The target is the DUF4476 domain-containing protein from Methylobacterium.

Target sequence: MAHYIKVVDGVVAVEQGGPDHLSKEEICGADAMQFVKAPPAVQAGFVQQSDGSFAPPPPPPAVANPTITSKADLFRRCTDQEAEAIEAALAAQPVRKRRLFETAQYISSDDPDFADLRAAAVKMFGADRAGELLAAS

Starting design, an antibody Fv, with H: for the heavy chain, L: for the light chain, no prefix for target residues, and each chain numbered straight through: VH: QVQLQQSGAELVKPGASVKLSCKASGYNFTNFWMYWVKQRPGQGLEWIGEIDPENGGTNFNEKFKSKATLTVDKSSSTAYMQLSSLTSEDSAVYYCTRYGMQMYWGQGTLVTVSA VL: DIQMTQSPASLSVSVGETVTITCRASENIYKFLAWYQQKQGKSPQLLVYAASNLKDGVPSRFSGSGSGTQYSLKINSLQSEDFGSYYCQHFLLDPVTFGGGTKLEIK

The predicted pose of the binder on its target:
């Protein structure tokens, strides 16, 4: 398998491969002049080094462990008033997010599908109280 | 014990700016959003905008986006609203209010724009 | 934006009467509605939060009710200190908006 890459601004933007018997032009098409042969290990997103080699991008920074809260404990911690507020905020969410919340047993602090609901809780109850409600369980 | 103490009345000329303050006490200042509300004499209440004192993030009523600037100083537990390019339409009482399940209101600051 | 339509705009009544003020929201606000009383020259004072919960210290002659898009504030056996302006407010999502107000006057 022949492997070709197109480099844009020092980063591998496109990779293309094909059978060894096909020409570069047959594999890469009209843009073949913009491609160079590369080892198969070189992938899209790799960054060109000063020696001309390609390496993976640096790993993203480590993030803190998410907090996991059981949905049952969330509602056990609520006053009736707070539970009504959560239900109203949930009812205002799009159907998909509402269904995800309804079927979940746990809520993770890093789950983007619950971000708006968490923001609503912070706004309604304040950051300290929302943190108490959403504490690990 | 939540208290919002607003700055005193302002008499300002058209075209000037004014900066109003709202000092919070009796709660953790960064835990709740701060809202600002306008009330012209004999008229109802208009929401101007809001600020999250934790990170300084703001949202505005479209009507006020070019009029009002909201900031906070966490170290003094004080929220600020600057009103720019003042006209007679800006003569009003301005309230800060702490948003939550129960809202708490400052006493209001009267701004009078007069030539 | 959620619009609040409050009625009546003004009301002239006698002490001892019962009054009802209404607010209609342009869409469901899920009981995220507050009622305020404002005396002339004073800041608004919370009476009712979350549609029906009386704030501590508010006399029991005040009551709030409603759901969906229709909400009411009722004042039984009106007292002389109840005259002033009344506002509803939704606080579901931004922007919060207020009803146009109801001025309650002595007949």
């Amino acid at each position: 398998m022949a492997h070709y890459i197109k480099v844009v601004d020092g980063v591998v933007a496109v990779e293309q491969g094909g059978p060894d018997h096909l020409s570069k032009e047959e594999i890469c098409g009209a843009d073949a002049m913009q491609f160079v042969k590369a080892p198969p290990a070189v992938q899209a997103g790799f960054v060109q080094q000063s020696d001309g080699s390609f390496a993976p991008p640096p790993p993203p920074p480590a993030v803190a462990n998410p907090t996991i809260t059981s949905k049952a404990d969330l509602f056990r911690r609520c006053t009736d008033q707070e539970a009504e507020a959560i239900e109203a905020a949930l009812a205002a969410q799009p159907v998909r997010k509402r269904r995800l919340f309804e079927t979940a047993q746990y809520i993770s602090s890093d789950d983007p599908d619950f971000a708006d609901l968490r923001a609503a809780a912070v706004k309604m109850f304040g950051a300290d109280r929302a943190g108490e409600l959403l504490a690990a369980s | 014990q939540v208290q919002l103490q607003q700055s005193g009345a302002e008499l300002v000329k058209p075209g000037a700016s004014v900066k109003l303050s709202c000092k919070a006490s009796g709660y953790n200042f960064t835990n709740f959003w701060m809202y600002w509300v306008k009330q012209r004499p004999g008229q109802g209440l208009e929401w101007i905008g809001e600020i999250d004192p934790e990170n300084g993030g703001t949202n505005f009523n479209e009507k006020f986006k070019s009029k009002a600037t909201l900031t906070v100083d966490k170290s003094s537990s004080t929220a600020y609203m600057q009103l720019s390019s003042l006209t007679s339409e800006d003569s009003a009482v301005y309230y800060c209010t702490r948003y939550g399940m129960q809202m708490y209101w400052g006493q209001g600051t009267l701004v009078t724009v007069s030539a | 934006d959620i619009q609040m339509t409050q009625s009546p705009a003004s009301l002239s009544v006698s002490v001892g009467e019962t009054v009802t003020i209404t607010c209609r929201a342009s869409e469901n606000i899920y009981k995220f509605l507050a009622w305020y009383q404002q005396k002339q020259g004073k800041s608004p004072q919370l009476l009712v939060y979350a549609a029906s919960n009386l704030k501590d210290g508010v006399p029991s002659r005040f009551s709030g009710s409603g759901s969906g898009t229709q909400y009411s504030l009722k004042i039984n056996s009106l007292q002389s200190e109840d005259f002033g302006s009344y506002y509803c407010q939704h606080f579901l999502l931004d922007p919060v908006t207020f009803g146009g107000g109801t001025k309650l006057e002595i007949k």

The structures here are computed, and so is every effect on binding, judged from how a structure prediction model rates the interface; nothing has been measured.

Q: The starting design is the current lead. The first step combines H:N28Y/H:F32K, both in CDR-H1. H:Asn28 only grazes Asp128, while H:Phe32 lies against Phe125 and Gly126. Is the variant predicted to bind better or worse than the current lead?

A: Much worse, by prediction, so the lead stays. The model finds no placement it trusts for either new side chain. A likely reason is that lysine swaps an aromatic ring for a charged chain beside Phe125, though the two mutations are not separated.

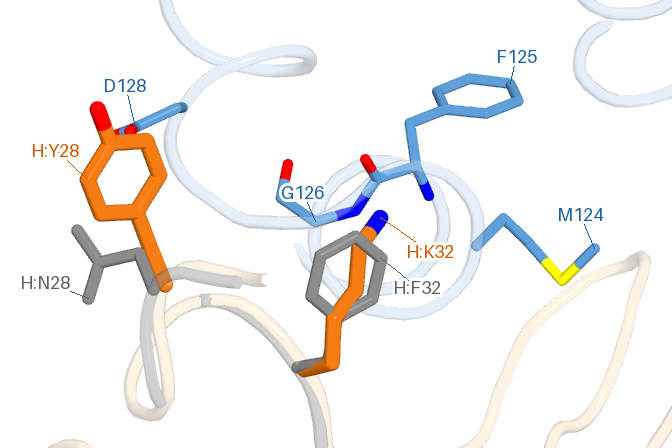
H:F32K and H:N28Y laid onto the earlier design's pose, with the old side chains gray, the new ones orange and target residues Met124, Phe125, Gly126 and Asp128 blue. Dashes in these pictures mark polar contacts in a single prediction; the description keeps to bonds found in a majority of the models.

Q: The next step is H:N31Y/H:E50D/L:D94E. In CDR-H1, H:Asn31 makes a backbone-to-backbone hydrogen bond with Ala127, rests on Ala127 and Asp128, and hydrogen-bonds to Asp128. H:Glu50 (CDR-H2) and L:Asp94 (CDR-L3) each form a salt bridge with Lys123. Affinity-enhancing, affinity-reducing or affinity-neutral?

A: Predicted strongly affinity-reducing, and the lead is unchanged. None of the three new residues is placed with confidence. Both acid swaps keep the negative charge but change the reach, which may unsettle the pairing with Lys123; the bulkier H:Tyr31 could equally be at fault.

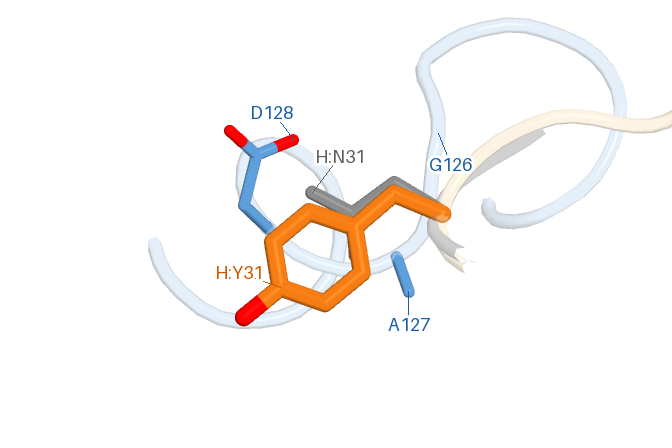
H:N31Y beside target residues Gly126, Ala127 and Asp128.

Q: Now H:N31L/L:F91D. H:Asn31 has the Ala127 and Asp128 contacts just described; L:Phe91, in CDR-L3, has no lasting contact with the target. Is binding lost with this pair?

A: Yes, a large loss is predicted, and the lead holds. Again neither new residue gets a reliable position. Leucine cannot offer the polar side chain that asparagine turns toward Asp128, which probably matters, but L:F91D may contribute too.

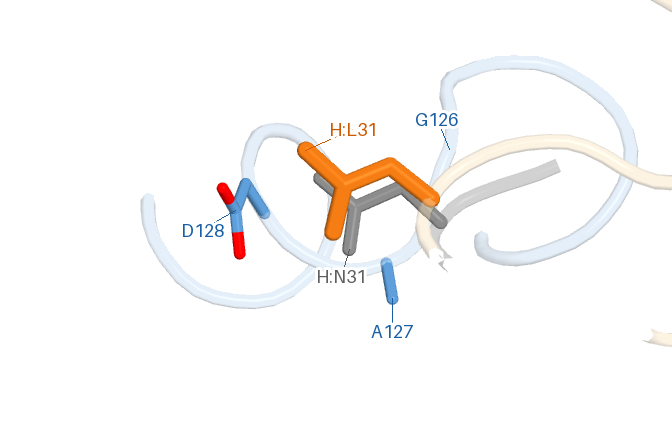
H:N31L laid onto the earlier design's pose, beside target residues Gly126, Ala127 and Asp128.

Q: The step after that is H:W33Y/L:N53Y/L:F91Y. H:Trp33 (CDR-H1) lies against Lys123, L:Asn53 (CDR-L2) hydrogen-bonds to Gln81, and L:Phe91 still touches nothing steadily. An upgrade or a downgrade?

A: A predicted upgrade, so all three mutations carry forward in a new current lead. H:Tyr33 still covers Lys123. L:Tyr53 rests on Gln81 and Glu84 and hydrogen-bonds to Glu84, and L:Tyr91 now meets Met124, although H:Met101 gives up Ala85. Tyrosine's mix of ring and hydroxyl plausibly suits this mixed surface, but the gain belongs to the trio.

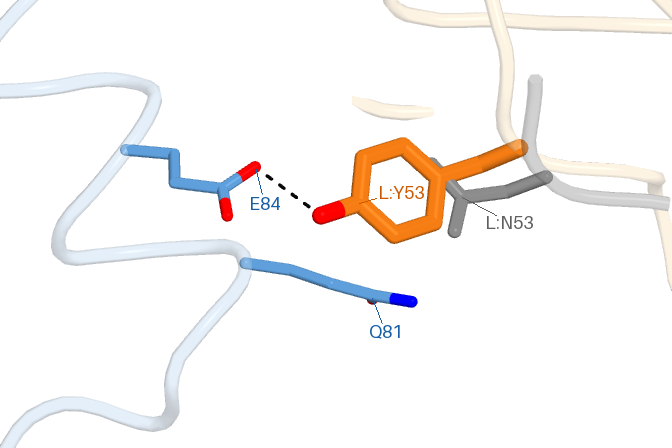
L:N53Y beside target residues Gln81 and Glu84.

Q: Next comes H:N28G/H:Y33L. H:Asn28 still only brushes Asp128, and H:Tyr33 covers Lys123. Does the model favor this variant over the current lead, or the reverse?

A: The reverse: predicted binding is worse, and the lead stays. H:Gly28 has no steady contact. H:Leu33 still touches Lys123, but nearby H:Asn31 loses its packing on Ala127, H:Tyr35 on Lys123 and H:Tyr99 on Met124. Leucine has no aromatic ring to set against the lysine's charge, a possible cause, with H:N28G also in play.

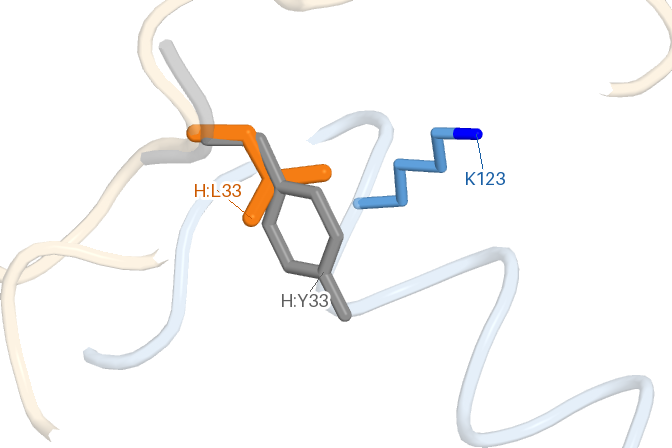
H:Y33L beside target residue Lys123.

Q: This step is H:F32R/L:L92F. H:Phe32 lies against Phe125 and Gly126; L:Leu92, in CDR-L3, just reaches Ala92. How would you categorise it: affinity-enhancing, affinity-reducing or affinity-neutral?

A: Strongly affinity-reducing, the model predicts, so neither mutation is kept. Yet the contacts look richer. The H:Arg32 side chain hydrogen-bonds to the backbone of Phe125 and still covers Phe125 and Gly126, L:Phe92 meets Ala88 and Ala92, and the H:Asn31 side chain gains a hydrogen bond to the backbone of Asp128. The contacts do not explain the drop.

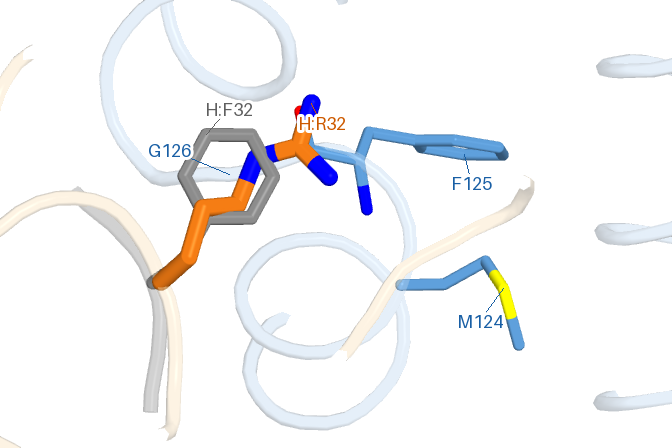
H:F32R beside target residues Met124, Phe125 and Gly126.

Q: Consider H:E50D/H:M101L/L:Y30T. H:Glu50 holds its salt bridge with Lys123. H:Met101 (CDR-H3) touches Gln81, Met124 and Phe125 and shares a backbone-to-backbone hydrogen bond with Met124. L:Tyr30 (CDR-L1) rests on Ala91 and Ala92. Is binding lost?

A: Yes, heavily, according to the prediction; the lead remains. H:Asp50 makes no steady contact, H:Leu101 keeps only its backbone hydrogen bond, and L:Thr30 touches Ala88 and hydrogen-bonds to its backbone through the side chain. L:Tyr49 picks up Gln81. Aspartate is one carbon shorter than glutamate, perhaps too short to reach Lys123, but three mutations share the result.

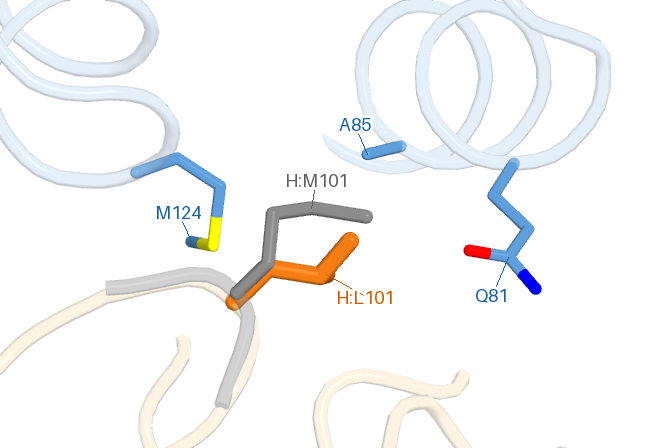
H:M101L, with the old binder laid onto the new pose, beside target residues Gln81, Ala85 and Met124.

Q: The following step is H:G100D/L:F32Y. H:Gly100, in CDR-H3, skims Lys123 and Met124. L:Phe32, in CDR-L1, sits against Ala88, Ala89 and Met124. Upgrade or downgrade?

A: A steep downgrade, by prediction, and the lead is untouched. The model commits to no position for either new residue. L:Tyr32 would bring a polar hydroxyl to a greasy patch of alanines and methionine, one plausible problem; H:G100D could be another.

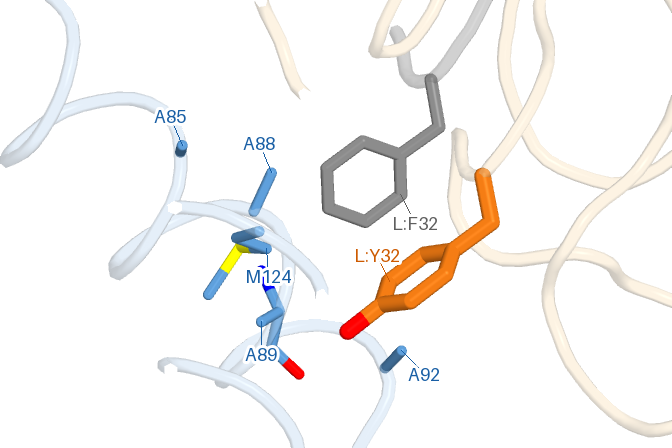
L:F32Y beside target residues Ala85, Ala88, Ala89, Ala92 and Met124.

Q: Next is H:M101L/L:F32L. H:Met101 touches Gln81, Met124 and Phe125 and has its backbone hydrogen bond with Met124; L:Phe32 sits against Ala88, Ala89 and Met124. Does this pair bind better or worse than the current lead?

A: Better, the model predicts, and the pair becomes part of the new lead. H:Leu101 keeps Gln81, Met124 and the backbone hydrogen bond while releasing Phe125. L:Leu32 covers Ala85, Ala88 and Met124, and L:Tyr49 gains Gln81. Both leucines stay nonpolar, which probably fits this greasy patch.

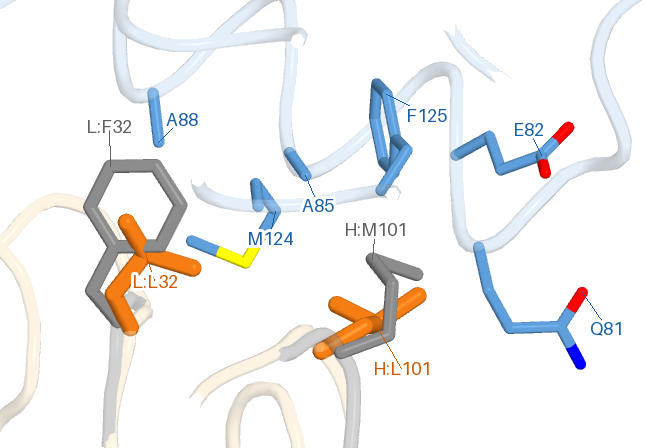
H:M101L and L:F32L, with the old binder laid onto the new pose, beside target residues Gln81, Glu82, Ala85, Ala88, Met124 and Phe125.

Q: Now L:Y30H/L:K31R, neighbors in CDR-L1. L:Tyr30 rests on Ala88 and Ala91, and L:Lys31 comes only loosely near Glu84. Which category fits: affinity-enhancing, affinity-reducing or affinity-neutral?

A: Affinity-enhancing, as predicted, and both mutations join the current lead. L:His30 keeps the same two alanines, while L:Arg31 forms a salt bridge with Glu84. That new pairing of opposite charges is the likeliest source of the gain, though the mutations are untested apart.

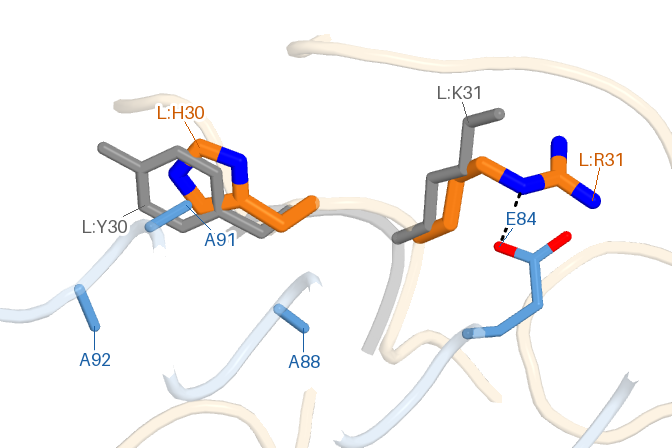
L:Y30H and L:K31R beside target residues Glu84, Ala88, Ala91 and Ala92.

Q: The next step is H:F32P/L:L32I. H:Phe32 lies against Phe125 and Gly126, and L:Leu32 against Ala85, Ala88 and Met124. Is binding lost?

A: Yes, the model expects a large decline, and the lead stays. Neither replacement is placed convincingly. Proline removes the aromatic ring and stiffens the loop's backbone, a reasonable suspect, but L:L32I is not cleared.

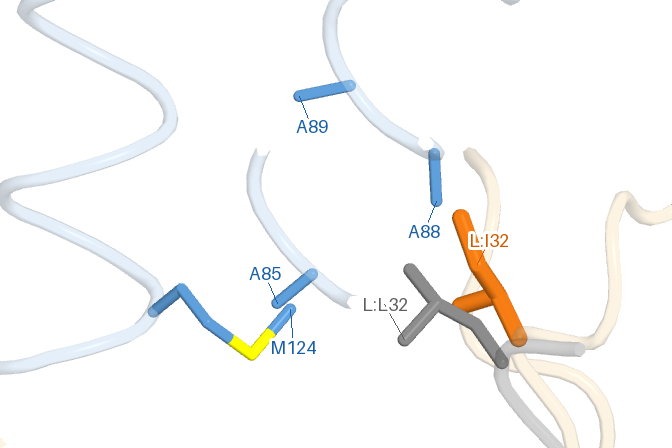
L:L32I laid onto the earlier design's pose, beside target residues Ala85, Ala88, Ala89 and Met124.

Q: Here the step is H:N31D/H:L101Y/L:H30Y. H:Asn31 has its backbone hydrogen bond with Ala127, packs there, and hydrogen-bonds to Asp128. H:Leu101 touches Gln81, Glu82 and Met124 and keeps its backbone hydrogen bond with Met124. L:His30 rests on Ala88 and Ala91. Upgrade or downgrade?

A: A marked downgrade in the prediction, so nothing carries forward. H:Asp31 keeps the Ala127 contacts but puts a negative charge close to Asp128, and that repulsion is a likely cost. H:Tyr101 keeps its backbone bond and Met124, trading Gln81 and Glu82 for Phe125. L:Tyr30 touches the same alanines as before.

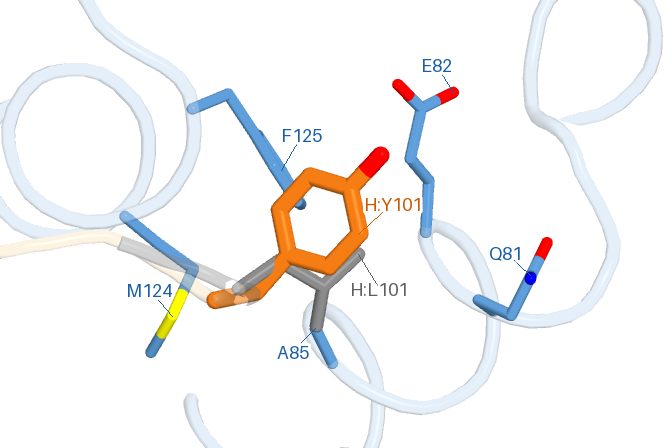
H:L101Y beside target residues Gln81, Glu82, Ala85, Met124 and Phe125.

Q: Take H:F32M/H:G100N. H:Phe32 lies against Phe125 and Gly126; H:Gly100 skims Lys123 and Met124. Is the result better or worse than the current lead?

A: Far worse, by prediction, and the lead is kept. The model is unsure where either residue goes. Methionine is nonpolar but not aromatic, so the ring itself may matter at H:32; a side chain in place of glycine at H:100 is the other candidate.

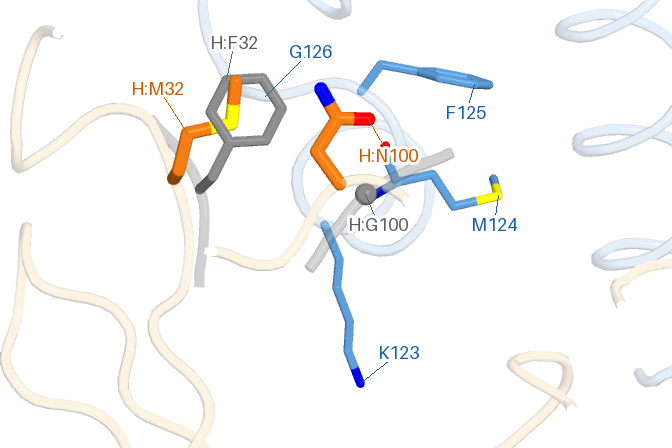
H:F32M and H:G100N beside target residues Lys123, Met124, Phe125 and Gly126.

Q: Then H:N31Q/H:E50Y. H:Asn31 has its Ala127 and Asp128 contacts, and H:Glu50 its salt bridge with Lys123. Affinity-enhancing, affinity-reducing or affinity-neutral?

A: Sharply affinity-reducing in the model's estimate; the lead does not change. No dependable placement emerges for either residue. Tyrosine lacks the negative charge that pairs with Lys123, a probable loss, while glutamine is longer than asparagine and may fit less well.

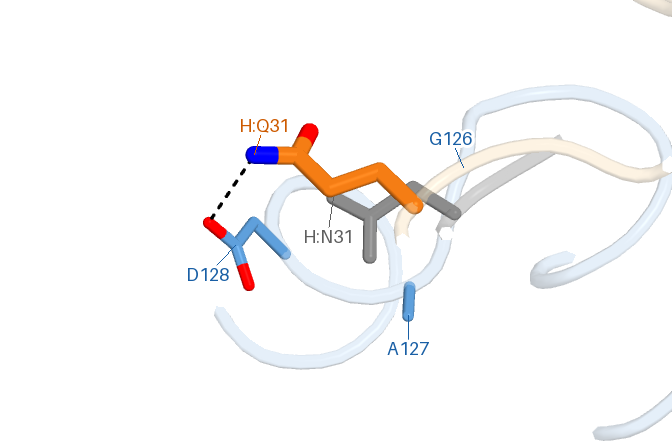
H:N31Q beside target residues Gly126, Ala127 and Asp128.

Q: The step now is L:Y49F/L:Y91F. L:Tyr49, a framework residue, rests on Gln81, and L:Tyr91 on Met124. Is binding lost when both hydroxyls go?

A: Yes, a large drop is predicted, and the lead stands. L:Phe49 still covers Gln81, but L:Phe91 has no steady contact. Elsewhere H:Tyr99 loses Met124, H:Leu101 loses Glu82 and L:Leu92 loses Ala88, while H:Asn31 gains packing on Asp128. The lost hydroxyls may matter, but these contacts do not fully account for so large a fall.

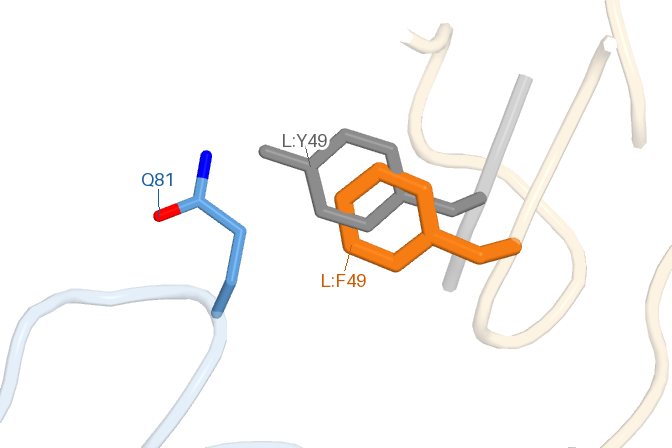
L:Y49F beside target residue Gln81.

That was the last step. The best design overall is the lead set by L:Y30H/L:K31R, which also carries H:W33Y, L:N53Y, L:F91Y, H:M101L and L:F32L. It is predicted to bind far better than the starting design.

Final design: VH: QVQLQQSGAELVKPGASVKLSCKASGYNFTNFYMYWVKQRPGQGLEWIGEIDPENGGTNFNEKFKSKATLTVDKSSSTAYMQLSSLTSEDSAVYYCTRYGLQMYWGQGTLVTVSA VL: DIQMTQSPASLSVSVGETVTITCRASENIHRLLAWYQQKQGKSPQLLVYAASYLKDGVPSRFSGSGSGTQYSLKINSLQSEDFGSYYCQHYLLDPVTFGGGTKLEIK

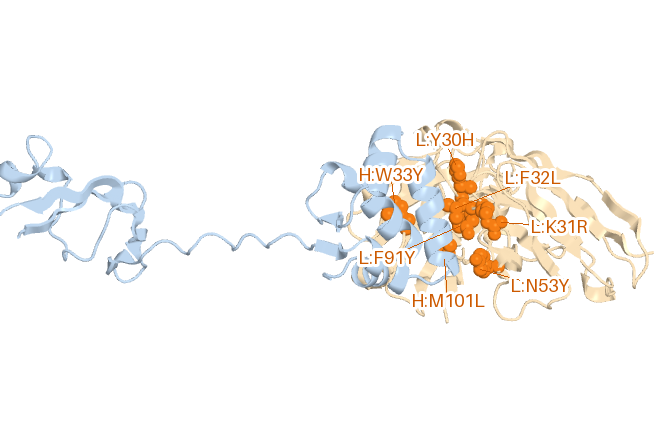
The whole final complex, with the target pale blue, the binder pale orange and the side chains that differ from the start shown as orange spheres.

What does this target want from a binder? The predictions favor negative charge around Lys123, from H:Glu50 and L:Asp94, with tyrosines at H:33, H:35 and H:99 packed around it. Swapping either acid, even for the other acid, appears only in losing combinations. Near Phe125 and Gly126, they favor phenylalanine at H:32: lysine, arginine, proline and methionine all sit in heavily losing variants. Beside Ala127 and Asp128, they favor asparagine at H:31, and an added negative charge there looks risky.

Against the greasy patch of Ala85, Ala88 and Met124, leucine serves well at L:32 and H:101, while tyrosine at either position appears only in losing company. Toward Gln81 and Glu84, the model favors tyrosine at L:53 and arginine at L:31, and tyrosine at L:91 for Met124. Glycine at H:100 is best left alone. Since every step joins several mutations, each of these preferences is a lead to test singly, not a settled rule.